The target was a DUF866 domain-containing protein from Babesia: MVLFGLYVRVQMENVKELRVPEGHYWTFCLKESTGDESRDFVTISDENLIDTGNTRNVVHGYISFKESNRHGTVTIKSVKDVTQSAITESDTFTCIGAFDCRGVEITKWYPRGGYQVVCESGTVISDVEFDASGAWVGFDEAAGAAVSVMDLAYELRTL

The starting binder was a 73-residue minibinder: SEEIRALIRRVAFNNLRDPETREIFERFALRYLELLAEGPVDLEALAKEYVAGQSAPEARAMAYNAKVIAARQ

The site combined target strand residues, including T27, R39 to T43 and Y62, with loop residues such as Y25, E47, N48, K66 and R112. Helix 1 of the binder lay against the stretch from R39 to T43, while helix 4 met target Y25, T27, F41, T43, E47 and R112. All structures and binding effects described here were computed, not measured. Each design was made from, and compared with, the best sequence so far, called the parent sequence.

The first edit was P57L, in binder helix 4, where the proline only grazed target Y25, E47 and N48. P57L was predicted to weaken binding, and the starting sequence remained the parent. The variant could not be placed reliably on the target. Such light contacts did not explain the loss, although proline restricts the backbone and may have helped shape this end of the helix.

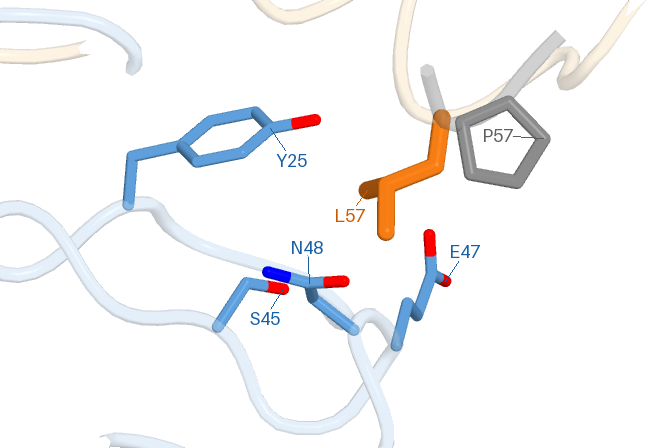
P57L is shown near target Y25, S45, E47 and N48, with the old side chain gray, the new one orange and target residues blue. These views use one predicted model apiece and draw its polar contacts as dashes; the text goes by what most predictions agree on, which may be fewer bonds.

In helix 1, N14E replaced an asparagine that rested against target R39 and hydrogen-bonded to the backbone of D40. With N14E, the modelled association seemed to deteriorate, and the edit was dropped. No dependable bound arrangement emerged. Glutamate might look attractive beside an arginine, but it cannot donate a hydrogen bond as an amide can, which may have cost the link to D40.

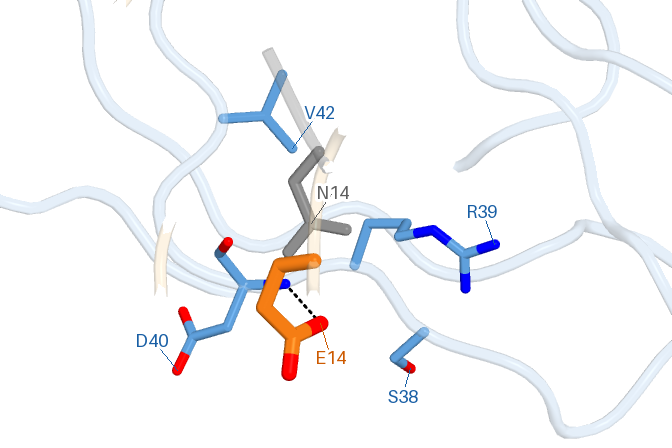
N14E is shown with target S38, R39, D40 and V42.

A61F changed a helix 4 alanine that touched target Y25 and bonded to it through its own backbone. The variant was predicted to bind far more avidly than the parent sequence, and it became the new parent. F61 kept both interactions and also reached target T43 and N48, although binder N15 lost a hydrogen bond to the T43 side chain. The ring probably covered surface that a methyl group had left open.

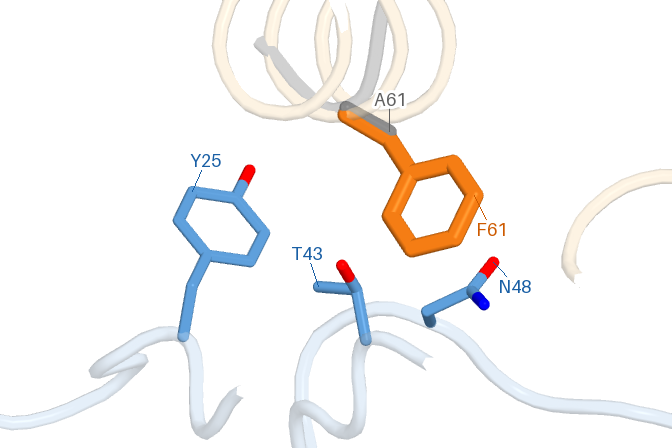
A61F is shown with target Y25, T43 and N48.

The next design paired Y64M with V68W in helix 4. Binder Y64 had packed against target Y25, T43 and R112 and hydrogen-bonded to T27, while V68 had rested on target F41. Due to these edits, the computed interaction was severely undermined, and neither was kept. M64 packed only against Y25, with a backbone hydrogen bond to R112, and W68 touched F41 and R112. Binder R10 gained contact with F41, and P57 with Y25 and E47, but F61 lost N48. Losing the tyrosine's contacts was a plausible cause, though the bulky tryptophan could have contributed.

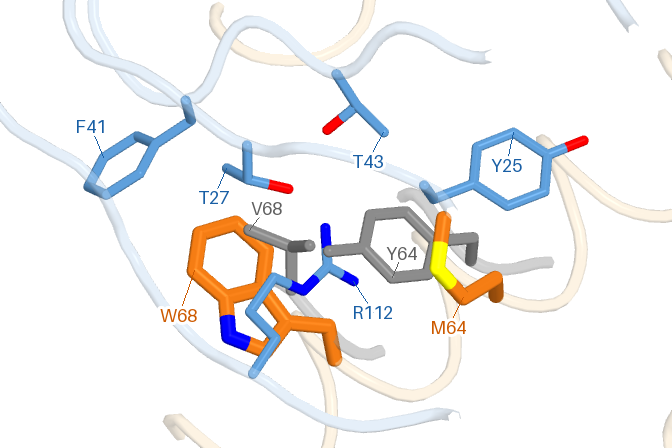
Y64M and V68W are shown with target Y25, T27, F41, T43 and R112.

L7S and F61Y altered a helix 1 leucine lying against target F41 and the helix 4 ring that met target Y25, T43 and N48. The pair greatly weakened predicted binding and was discarded. S7 made no lasting target contact, and binder V11 also left F41, while V68 gained R112. Y61 retained Y25 and T43 and added a hydrogen bond to the T43 backbone, but no longer touched N48. Lost packing may have outweighed the new bond, though the two edits' effects could not be separated.

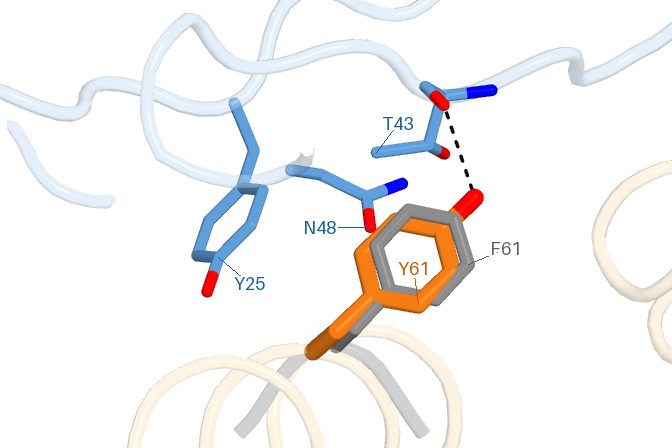
F61Y is shown with target Y25, T43 and N48.

Near the end of helix 4, R72Q replaced an arginine that leaned on target F41. With R72Q, the predicted association seemed to improve, and the edit joined A61F in the parent sequence. Q72 leaned on the same ring, so the contacts did not explain the gain. One possibility was that a neutral side chain sat more comfortably in the neighborhood of the positively charged target R112.

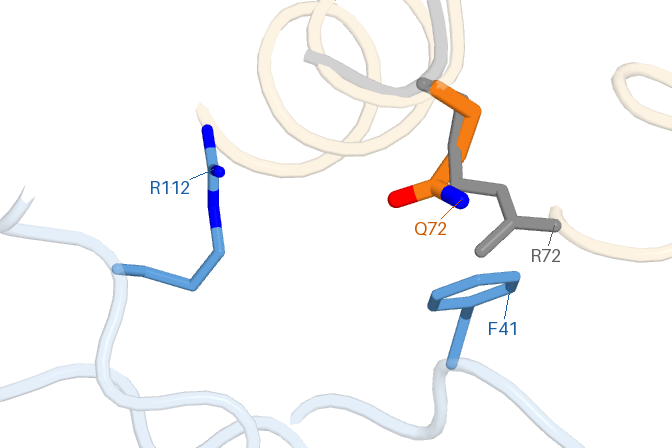
R72Q is shown with target F41 and R112.

N15L changed the helix 1 asparagine that hydrogen-bonded to the target backbone at F41 and T43. This variant was expected to bind far less avidly than the parent sequence and was set aside. Its position on the target was uncertain. Leucine resembles asparagine in size but has no polar side-chain atoms, so it probably left the strand's backbone groups without a partner.

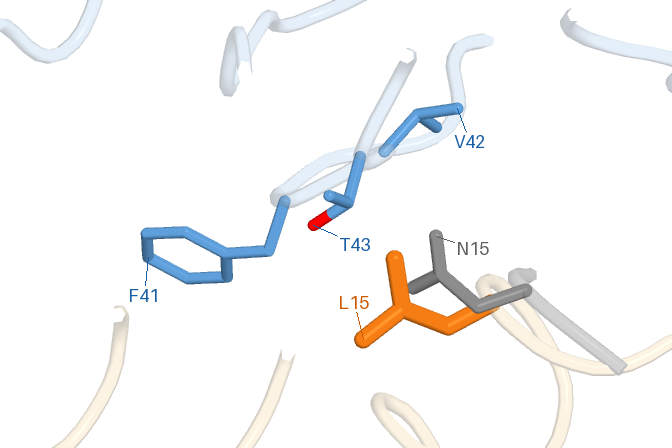
N15L is laid onto the parent's pose beside target F41, V42 and T43.

V68R put arginine in place of the helix 4 valine that sat against target F41. Due to V68R, the modelled interaction was badly undermined, and valine stayed. No trustworthy complex was obtained. A long, charged side chain probably suited this nonpolar contact poorly, and it may also have been repelled by target R112.

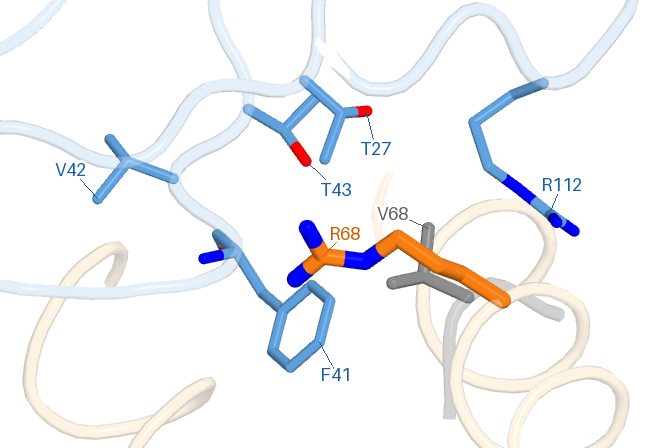
V68R is overlaid on the parent's pose with target T27, F41, V42, T43 and R112.

F61Q and Y64D together exchanged two helix 4 rings for polar side chains. Both rings had touched target Y25 and T43, with F61 also reaching N48 and Y64 reaching T27 and R112. The edits sharply weakened computed binding and were not retained. The binder had no well-defined placement, plausibly because so much aromatic packing was gone, but this design could not apportion the loss.

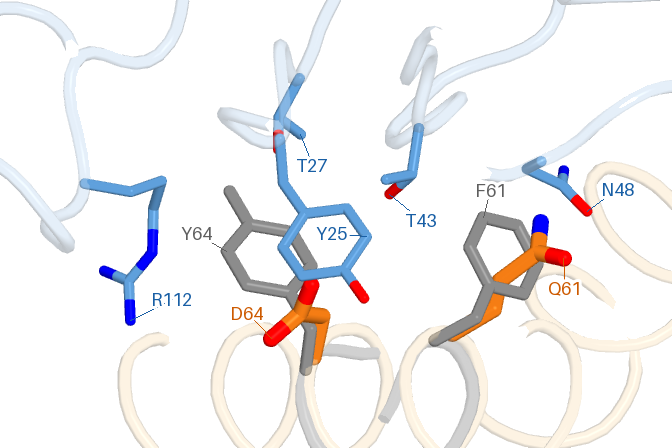
F61Q and Y64D are laid onto the parent's pose with target Y25, T27, T43, N48 and R112.

F61A restored the original alanine in place of the ring contacting target Y25, T43 and N48, now with Q72 present. With F61A, the predicted association seemed to deteriorate, so phenylalanine was kept. A61 held its packing and backbone bond with Y25 but reached neither T43 nor N48, while binder N15 regained its bond to the T43 side chain. The reversal supported the idea that the ring's packing was worth more than that hydrogen bond.

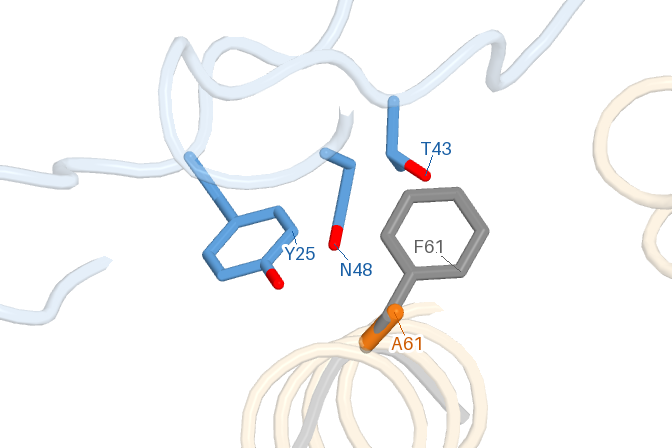
F61A is shown with target Y25, T43 and N48.

N65F introduced a ring at the helix 4 asparagine that hydrogen-bonded to target T43. The variant was predicted to bind much less avidly than the parent sequence, which stayed unchanged. No reliable binding mode was found. Phenylalanine could not supply the side-chain hydrogen bond, and its bulk may have crowded the target strand.

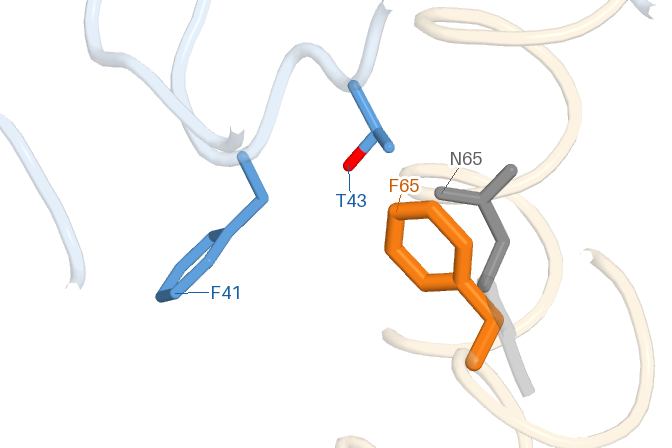
N65F is shown with target F41 and T43.

Y64D was then made alone, replacing the tyrosine that lay against target Y25, T43 and R112 and bonded to T27. Due to Y64D, the computed interaction was strongly undermined, and the edit was rejected. Even with F61 present, the binder could not be positioned with confidence. Aspartate was probably too short and too polar to stand in for the ring.

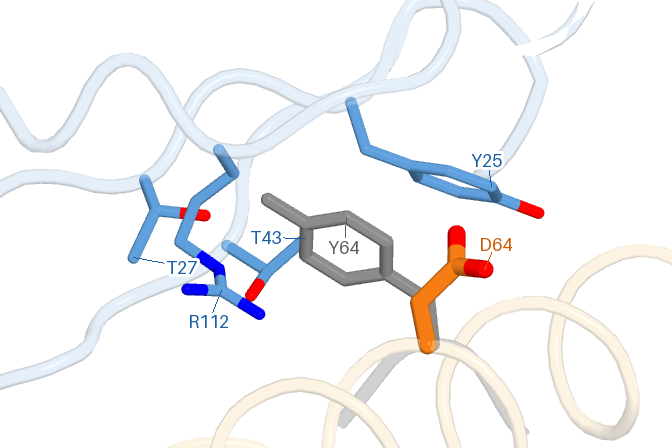
Y64D is overlaid on the parent's pose with target Y25, T27, T43 and R112.

Y64E placed a longer acid at the same position among target Y25, T27, T43 and R112. It greatly weakened predicted binding, and tyrosine remained. E64 touched only Y25. Binder N15 gained a hydrogen bond to T43, N65 packed against T43 and R60 against Y25, but F61 lost its T43 contact. The extra methylene apparently could not replace a broad ring tipped with a hydroxyl.

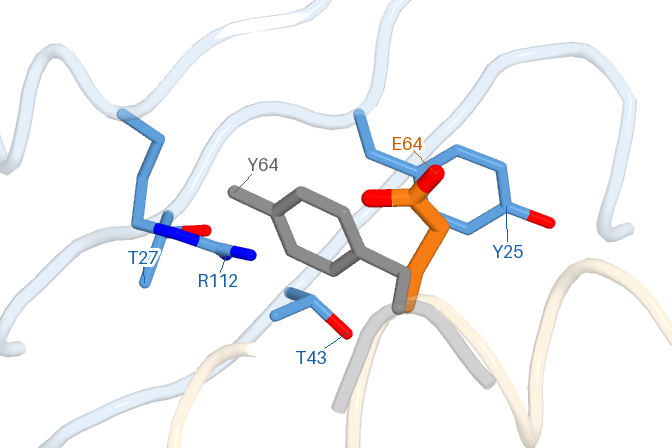
Y64E is shown with target Y25, T27, T43 and R112.

F13E and V51L came together. Binder F13, in helix 1, had rested against target R39 and K66, whereas V51, in a loop, had no persistent target contact. With both edits, the modelled association seemed to improve, and both entered the parent sequence. E13 formed a salt bridge with K66, binder N14 gained a hydrogen bond to R39, and L51 still made no regular contact. An acid facing two basic residues was the likelier explanation, but neither edit was tested alone.

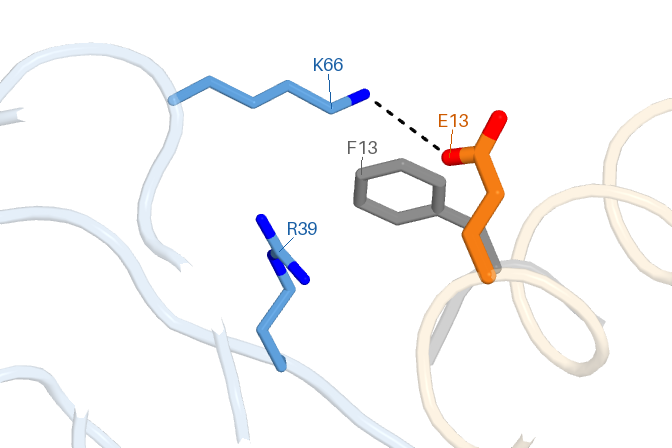
F13E is shown with target R39 and K66.

Y64R substituted a positive side chain for the tyrosine contacting target Y25, T27, T43 and R112. The variant was expected to bind far less avidly than the updated parent sequence and was not carried forward. R64 touched only Y25, and the backbone hydrogen bonds from binder F61 to Y25 and binder K67 to R112 disappeared. Since both charges had fared poorly here, the common cause was probably loss of the tyrosine's fit.

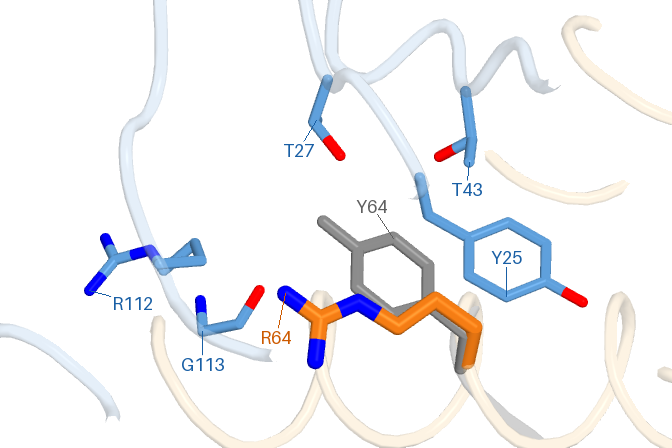
Y64R is shown with target Y25, T27, T43, R112 and G113.

F61Y and Y64K changed the two rings that shared target Y25 and T43 and between them reached N48, T27 and R112. Due to this pair, the predicted interaction was heavily undermined, and the parent sequence stood. The bound arrangement was too uncertain to assign contacts. Earlier designs suggested that removing Y64 could suffice for such a loss, leaving the effect of F61Y itself unresolved.

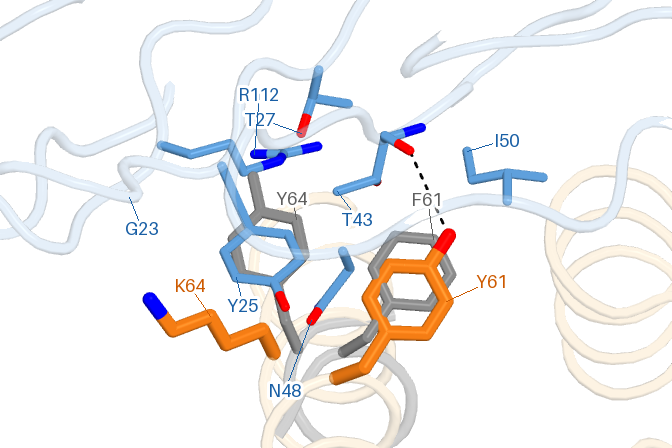
F61Y and Y64K are shown with target residues including Y25, T27, T43, N48 and R112.

The best design overall carried F13E, V51L, A61F and R72Q, had a confidently modelled interface, and was predicted to bind far better than the start: SEEIRALIRRVAENNLRDPETREIFERFALRYLELLAEGPVDLEALAKEYLAGQSAPEARFMAYNAKVIAAQQ

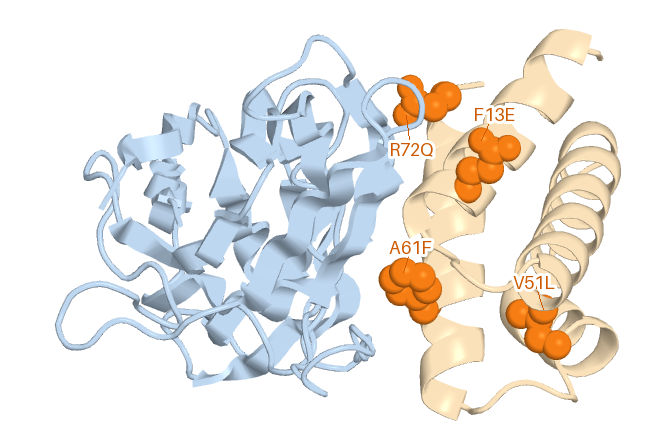
The final complex is shown with the target pale blue, the binder pale orange and side chains that differ from the start as orange spheres.

Taken together, the predictions favored two aromatic residues on binder helix 4 over target Y25 and T43. Phenylalanine at 61 extended the packing to N48, and tyrosine at 64 added contact with R112 and a hydrogen bond to T27. Along the target strand they favored small amides, with binder N14 and N15 bonding to its backbone and N65 to T43. Target F41 was best met by the nonpolar binder residues L7, V11 and V68, together with glutamine rather than arginine at 72.

The favored design also paired opposite charges, binder E13 with target K66 and binder R60 with target E47, although neither pairing was tested in isolation. The predictions argued for keeping proline at 57 and against shrinking 61 to alanine, putting either charge at 64, or placing arginine at 68. They likewise disfavored trading the hydrogen-bonding asparagines for glutamate at 14 or for hydrophobic side chains at 15 and 65.